# Designing an antibody Fv against F1RD40

The target is the protein with UniProt accession F1RD40: FNISVQSGYEAISQELCVVTCLKDLTSVVDIKTSSRPAMIGSLTDGSTETFWESGDEDKNKTKSITISCVKGINASYVSVHVDNSRDIGNKVTSMIFLCGKAVEDLCRIKQIDLDSRHMGWVTSELPGGDHHVIKIELKGPENTLRVRQVKVLGWKEGESIKIAGQISASVAQQKNCEA

The starting Fv, numbered sequentially along each chain, is: VH: QVQLVQSGAEVKKPGASVKVSCKASGYTFTSYDINWVRQATGQGLEWMGWMNPYSGDTGYAQKFQGRVTMTRNTSISTAYMELSSLRSEDTAVYYCAREGWDYTYFDYWGQGTTVTVSS VL: QSVLTQPPSVSAAPGQKVTISCSGSSSNIGDNYVYWYQQLPGTAPKLLIYDNNKRPSGIPDRFSGSKSGTSATLGITGLQTGDEADYYCGTWDSSLSAGVVFGGGTKLTVL

Folding the sequences together gives this model.
Amino acid sequence: FNISVQSGYEAISQELCVVTCLKDLTSVVDIKTSSRPAMIGSLTDGSTETFWESGDEDKNKTKSITISCVKGINASYVSVHVDNSRDIGNKVTSMIFLCGKAVEDLCRIKQIDLDSRHMGWVTSELPGGDHHVIKIELKGPENTLRVRQVKVLGWKEGESIKIAGQISASVAQQKNCEA
Amino acid sequence: QVQLVQSGAEVKKPGASVKVSCKASGYTFTSYDINWVRQATGQGLEWMGWMNPYSGDTGYAQKFQGRVTMTRNTSISTAYMELSSLRSEDTAVYYCAREGWDYTYFDYWGQGTTVTVSS
Amino acid sequence: QSVLTQPPSVSAAPGQKVTISCSGSSSNIGDNYVYWYQQLPGTAPKLLIYDNNKRPSGIPDRFSGSKSGTSATLGITGLQTGDEADYYCGTWDSSLSAGVVFGGGTKLTVL
Repeated sequence: FNISVQSGYEAISQELCVVTCLKDLTSVVDIKTSSRPAMIGSLTDGSTETFWESGDEDKNKTKSITISCVKGINASYVSVHVDNSRDIGNKVTSMIFLCGKAVEDLCRIKQIDLDSRHMGWVTSELPGGDHHVIKIELKGPENTLRVRQVKVLGWKEGESIKIAGQISASVAQQKNCEA
Repeated sequence: QVQLVQSGAEVKKPGASVKVSCKASGYTFTSYDINWVRQATGQGLEWMGWMNPYSGDTGYAQKFQGRVTMTRNTSISTAYMELSSLRSEDTAVYYCAREGWDYTYFDYWGQGTTVTVSS
Repeated sequence: QSVLTQPPSVSAAPGQKVTISCSGSSSNIGDNYVYWYQQLPGTAPKLLIYDNNKRPSGIPDRFSGSKSGTSATLGITGLQTGDEADYYCGTWDSSLSAGVVFGGGTKLTVL
């Protein structure tokens, strides 16, 4: 069962996970920022009114958010919420998504460029396989940048796919949305 | 294995300069910043600055601004720290340390270079 | 004096637990990641804890780190005589002369 989701897919929720057989895993992954770890809670609090802002601990290094999954947690999508219309001195104009088994073995998945007024979620589908680390490299025109939310969608090993008996049969009869 | 091997001990007179080398092996030299930290006998650690071996960019602690220069030679994977206008208070062990990829912690350290400043 | 404050010494018997505190400010421990180094006599420092509470490969889980507000703590359980060393906390300081700062160090004695 493979669900392909377009870039720019709307905010990920539990109701949307029922349709796609995916769960919000954000509370069970480890999230690290390149700087200002005291603000990490703003990324996962469910509010787009709070933010993580990068700090000078980054020096001249790339600003980033790194997500680590323990064994049995399988991330399928990662979404990042930015608001360049409010964060005019802290814009994010490019995101590079990477994944791999470990921080030292990351492969670039894709780059998404954002205009200077972008407001909303930016979503990347993650390749299948045994990936334990997702990294999002962030770029913008200013010395600092802001991110307002991060979400991770996926599944836990050993969980029953609760909708498989009812919704899975319906999806198969619809001839897979793109198959 | 990651290794940082520093040059040997130095004895200098006040007013002279010293240049300590730090040769890296076991990793891609240009991918990790090099920091310099010193420690006087029986004292704590004192950070001196960082150097990015890819770009050559540096950031120096205010106390050493104007007296320290950190450089590298990427063809031989070697970082350098030069401290000028030496004083007896500069007598210390000088360490190079590799900084983690995205962070300011130092995951590997050189063995240290003793610099003694005496008249 | 050190920007970060540590007790100058701590001691405990083999097998016991000890904690080493590190006090700073919002511009260093409050805002930034904390790391800990172990320095055995006559040797270079060695990374013990990074990112507040993570251990590099090869560091046993009897070493732990935590952070609350502007203070950080290194915990060591199951003390061994080989743990006698100086312990330093470090972090980035975002104040006027941004850079790395260390605590003054804590000498651990295992009695």

All structures and effects on binding here are computed predictions, and none has been measured.

## CDR-H3 and CDR-L1

The first variant changes H:Ser31 to Asp, H:Thr104 to Asn and L:Tyr35 to Ser (H: and L: mark the binder's heavy and light chains; target residues have no prefix). Modelled with the target, it seems to bind about as well as the starting design, which remains the running best.

H:Asn104 keeps the threonine's hydrogen bond to Glu57 and adds one to the Ser34 backbone, while the other two positions make no lasting contact. Elsewhere, contacts around Lys61 rearrange and H:Asp102 loses its salt bridge to Lys135, so gains and losses may cancel.

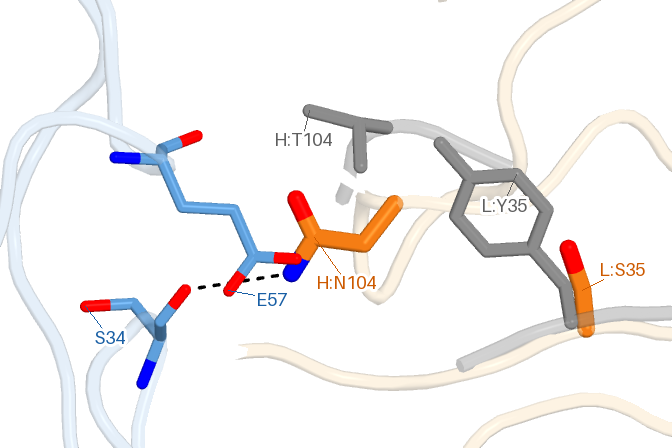
H:Thr104 to Asn and L:Tyr35 to Ser, with old side chains gray, new ones orange, and target Ser34 and Glu57 blue. Throughout, dashed lines are the polar contacts of just the one model drawn; the description keeps to bonds found in a majority of the models.

If the binder takes H:Trp50 to Glu, H:Tyr103 to Trp, L:Asp31 to Glu and L:Asn52 to Phe, the complex is predicted to form about as readily. H:Glu50 gives up the tryptophan's contact with Asn60 and pairs with Lys59, but H:Asp33 loses its own bridge to that lysine. H:Trp103 adds contact with Val103, and L:Phe52 settles against Pro37. L:Glu31, however, lies near the similarly charged Asp56, which may offset the extra packing.

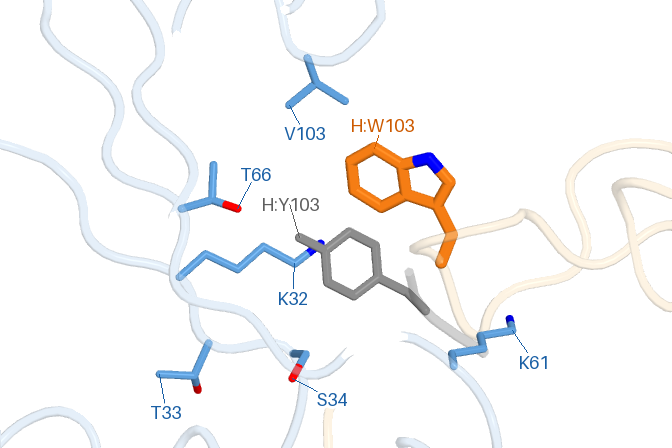
H:Tyr103 to Trp, with target residues including Lys32, Lys61 and Val103.

Next come H:Ser31 to Asp, H:Gly59 to Tyr, H:Thr104 to Gln, L:Asn32 to Lys and L:Asp93 to His. This variant shows a slight gain in predicted affinity and becomes the running best.

Where L:Asn32 simply rests against Glu57, the longer, positive lysine also forms salt bridges with Asp56 and Glu57. It comes close to the like charge of Arg36, though L:Asp31 now pairs with that arginine. H:Gln104 trades the hydrogen bond to Glu57 for packing there and a bond to the Ser34 backbone. The other three positions make no stable contact, and CDR-H3 loses its backbone bonds to Lys61 and its bridge to Lys135. Charge matching is a plausible source of the gain, but no substitution is isolated.

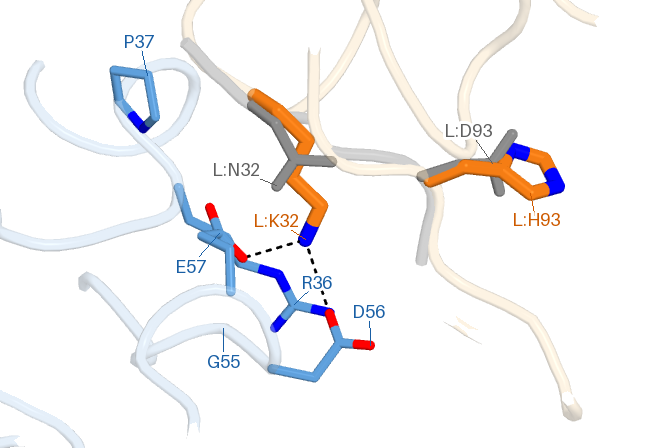
L:Asn32 to Lys and L:Asp93 to His, with target Arg36, Asp56 and Glu57 among the residues drawn.

## The middle of CDR-H3 and its surroundings

Swapped into the running best, H:Asp31 to Ser, H:Trp101 to Phe and L:Tyr35 to His leave predicted binding about the same. Phenylalanine has no ring NH, so the tryptophan's hydrogen bond to the Val103 backbone goes, although the new ring lies against both Val103 and Glu104. Neither of the other positions engages the target before or after.

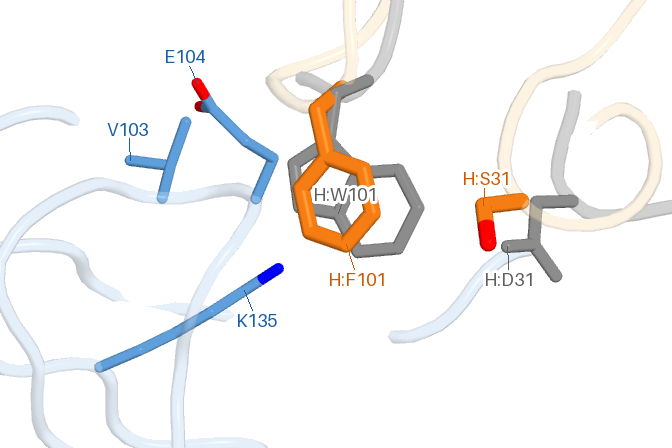
H:Trp101 to Phe and H:Asp31 to Ser, with target Val103, Glu104 and Lys135.

The variant with H:Gln104 to His, H:Tyr105 to Trp and L:His93 to Asp is modelled as a slightly weaker binder and is dropped. H:His104 still lies against Glu57 but lacks the bond to Ser34. Either aromatic at H:105 only grazes target Lys32, and L:93 makes no regular contact. It is tempting to blame the missing hydrogen bond, but these three changes cannot be separated.

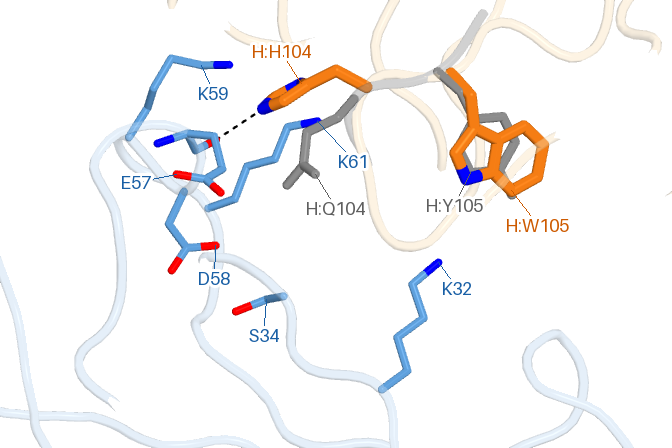
H:Gln104 to His and H:Tyr105 to Trp, with target residues including Lys32, Ser34 and Glu57.

With H:Asp31 to Ser, H:Gln104 to Pro and L:Tyr35 to His, the complex is expected to form about as readily as that of the running best. Proline cannot donate a hydrogen bond to Ser34 and only brushes Glu57, but neighbouring H:Tyr103 now packs against that glutamate and bonds to it. L:Tyr33 loses its bond to the Thr33 backbone, and the other substituted positions stay out of contact. The Ser34 bond therefore looks dispensable.

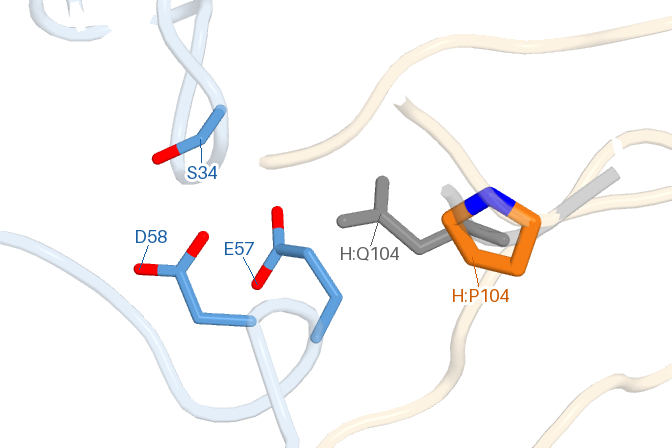
H:Gln104 to Pro, with target Ser34, Glu57 and Asp58.

The binder carrying only H:Trp101 to Tyr shows essentially no change in computed affinity. Tyrosine keeps the packing against Val103 without the backbone hydrogen bond. Meanwhile H:Tyr103 picks up Glu57, and H:Asp33 loses its salt bridge to Lys61.

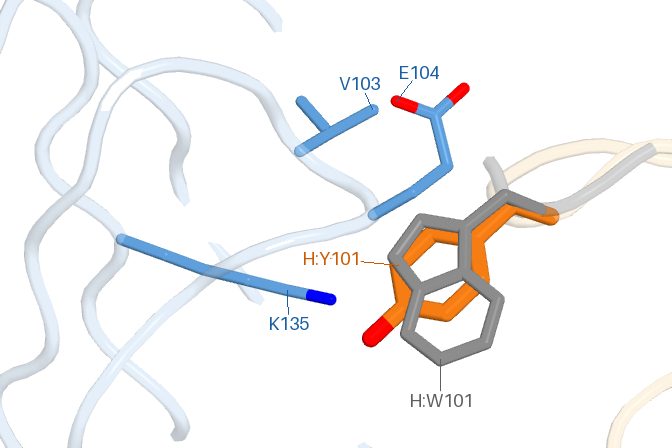
H:Trp101 to Tyr, with target Val103, Glu104 and Lys135.

On its own, H:Trp101 to Phe does not appreciably alter predicted binding, so the running best stands. The ring touches Val103 and Glu104, H:Tyr32 bonds to Glu104, and H:Tyr103 again engages Glu57. In this background the three aromatics seem interchangeable, suggesting that the tryptophan's hydrogen bond is easily compensated.

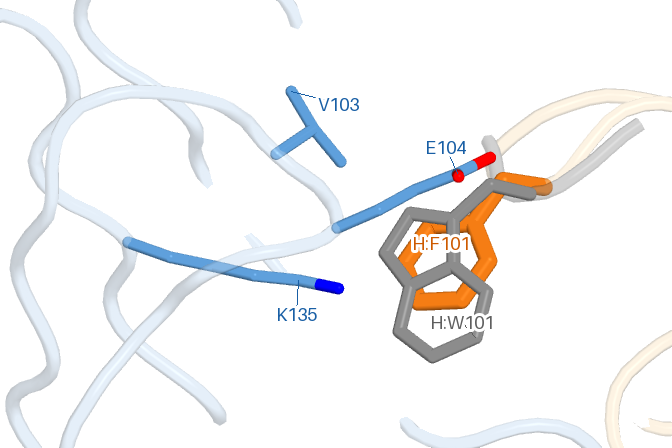
H:Trp101 to Phe, with target Val103, Glu104 and Lys135.

The variant combining H:Asn35 to His, H:Trp101 to Phe and H:Gln104 to Pro is modelled as a stronger binder and becomes the running best.

H:Phe101 now sits among Thr66, Val103 and Lys135, whose methyl and methylene groups suit a nonpolar ring, and it makes a backbone hydrogen bond to target Lys32. H:Asp102 bonds to Ser64 and regains Lys135. H:Pro104 gives up Ser34 but rests against Glu57, to which H:Tyr103 forms a hydrogen bond.

Neither the phenylalanine nor the proline brings a gain in the earlier variants, so the substitutions may cooperate, perhaps with proline restricting the loop to a shape that seats the ring. H:His35 has no persistent target contact, but it could contribute indirectly.

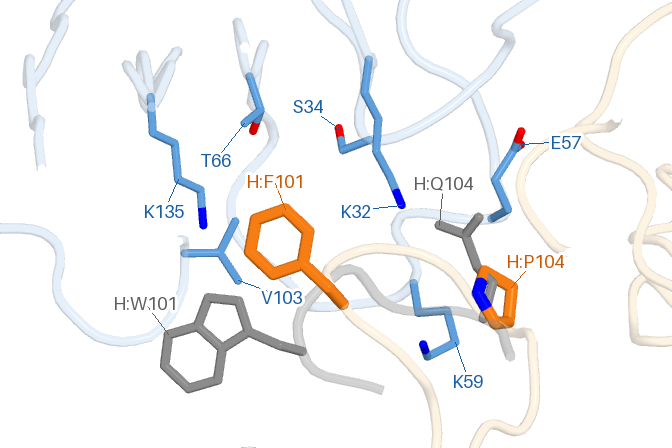
H:Trp101 to Phe and H:Gln104 to Pro, with target residues including Lys32, Glu57, Thr66, Val103 and Lys135.

## Positions off the contact surface

If L:Gly90 goes to Ala, the complex is predicted to form less readily, so glycine stays. Neither residue contacts the target, yet H:Phe101 loses Thr66 and its backbone bond to target Lys32. At Asn60, packing by H:Asn52 replaces a hydrogen bond from H:Asp57. The added methyl may crowd the Fv internally and shift CDR-H3.

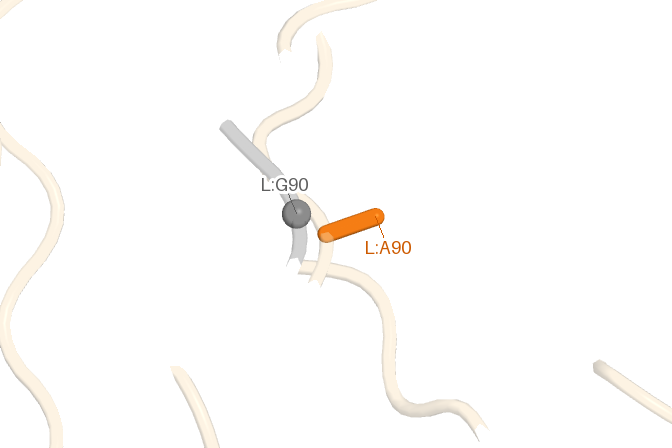
L:Gly90 to Ala, with no target residue near enough to draw.

Compared with the running best, the binder carrying H:Asp31 to Ser and L:Tyr35 to His gains predicted affinity, and both substitutions are carried forward. H:31 loses a glancing contact with Lys61, L:35 still has none, and H:Phe101 extends its packing to Leu106.

The same pair gives no gain alongside only H:Phe101 or only H:Pro104. Its benefit thus seems indirect and dependent on the remodelled loop, and neither member can be credited alone.

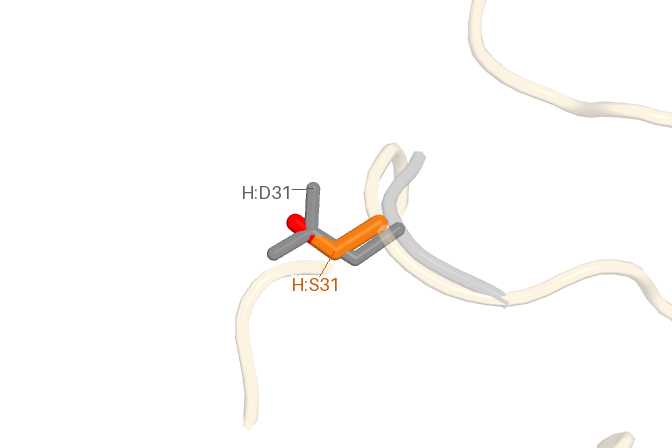
H:Asp31 to Ser, with no target residue within drawing range.

## Charged contacts and the CDR-H3 ring

Swapped into the running best, H:Glu99 to Asp and L:Lys54 to Tyr severely impair predicted binding and are discarded. H:Asp99 still bridges to Lys59 and Lys61, but H:Asp33 loses Lys61 and H:Asp57 loses Asn60, despite some new contacts nearby. L:Tyr54 touches target Lys32 and replaces the salt bridge to Asp30 with a hydrogen bond. The shorter acid may distort the network around the lysines, the lost charge pair may be costly, or both.

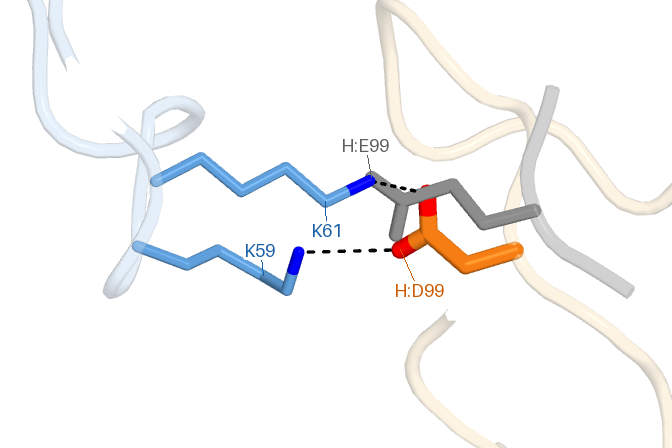
H:Glu99 to Asp, with target Lys59 and Lys61.

The variant with H:Ser31 to Arg, H:Phe101 to Tyr and L:His93 to Asp is modelled as much the same binder and is not kept. The tyrosine adds hydrogen bonds to Thr66 and Lys135 but no longer packs against target Lys32 or Leu106, apparently an even trade of nonpolar for polar contact. H:Arg31 only skims Glu104, and L:93 remains unengaged.

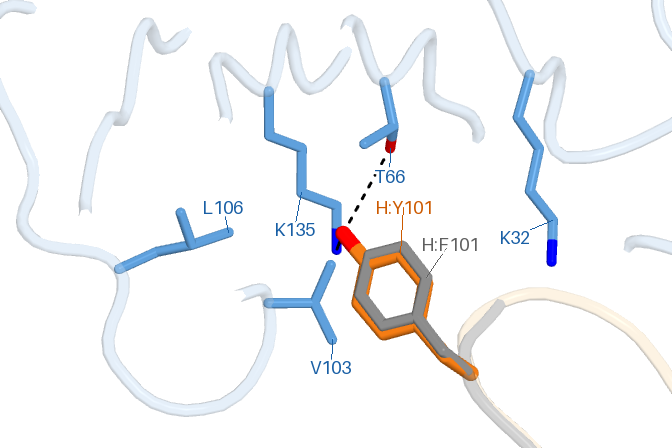
H:Phe101 to Tyr, with target Lys32, Thr66, Val103, Leu106 and Lys135.

## The CDR-H2 edge

With H:Asn52 to Ser and L:His93 to Asp, the complex is expected to form about as readily, and the running best is unchanged. The shorter serine gives up a marginal contact with Asn60, while L:93 has none to lose. H:Asp33 also lets go of Lys61 at no evident cost.

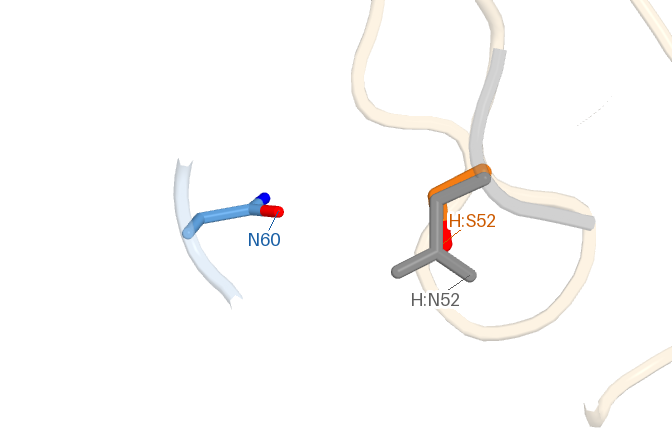
H:Asn52 to Ser, with target Asn60.

The binder carrying H:Ser55 to Tyr shows no real change in predicted affinity. Serine only just reaches Asn60, and the larger ring finds no steady partner. L:Asp51 packs less against target Lys32, and H:Asp33 again loses Lys61. That lost bridge alone is therefore unlikely to explain the large drop with H:Asp99 and L:Tyr54.

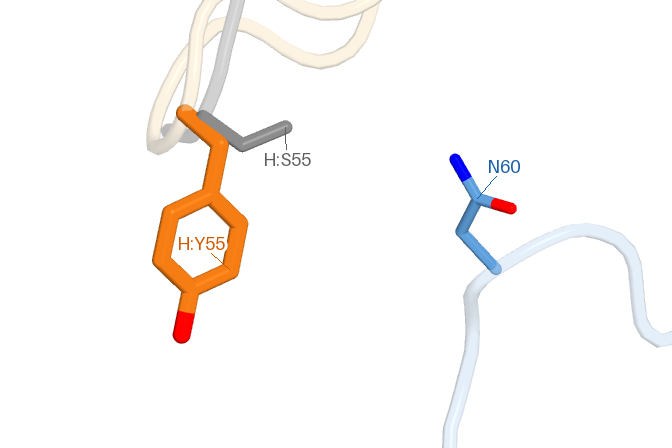
H:Ser55 to Tyr, with target Asn60.

## The whole interface

The overall best design carries H:His35, H:Tyr59, H:Phe101, H:Pro104, L:Lys32, L:His35 and L:His93, with H:31 back at its original serine. It is predicted to bind far better than the starting Fv, and its interface is modelled with confidence.

Its sequence is: VH: QVQLVQSGAEVKKPGASVKVSCKASGYTFTSYDIHWVRQATGQGLEWMGWMNPYSGDTYYAQKFQGRVTMTRNTSISTAYMELSSLRSEDTAVYYCAREGFDYPYFDYWGQGTTVTVSS VL: QSVLTQPPSVSAAPGQKVTISCSGSSSNIGDKYVHWYQQLPGTAPKLLIYDNNKRPSGIPDRFSGSKSGTSATLGITGLQTGDEADYYCGTWHSSLSAGVVFGGGTKLTVL

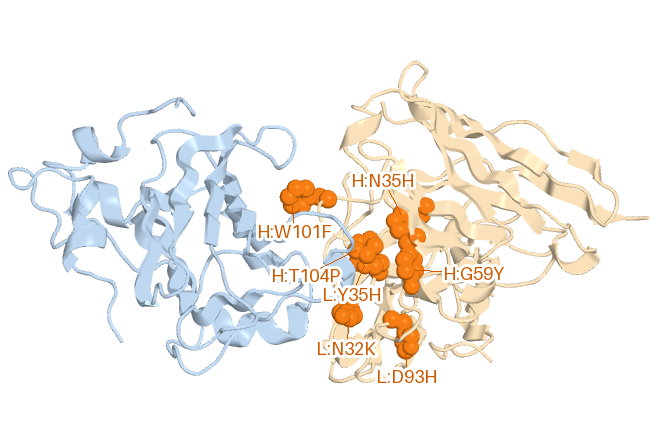
The final complex, with the target pale blue, the binder pale orange and side chains that differ from the start as orange spheres.

The predictions favor a binder that matches this target's charges patch by patch. Acids at H:33 and H:99 meet Lys59 and Lys61, while those at H:102, L:31 and L:51 meet target Lys135, Arg36 and Lys32, respectively. L:Lys32 faces Asp56 and Glu57, and L:Lys54 faces Asp30. H:Trp50, L:Tyr33 and L:Trp92 supply aromatic packing around these pairs, and H:Asp57 and L:Ser94 add hydrogen bonds to Asn60 and Asp56.

In CDR-H3, they favor Phe or Tyr at H:101 against Thr66, Val103 and Lys135, with H:Tyr103 and H:Pro104 at Glu57. This arrangement does best together with H:Ser31, H:His35 and L:His35, none of which holds the target directly.

They argue against enlarging L:Gly90, even to alanine, and against shortening H:Glu99 while removing the charge of L:Lys54. Extra hydrogen bonds at H:101 or H:104 bring no dependable predicted gain, and the substitutions tried at H:52 and H:55 appear neutral.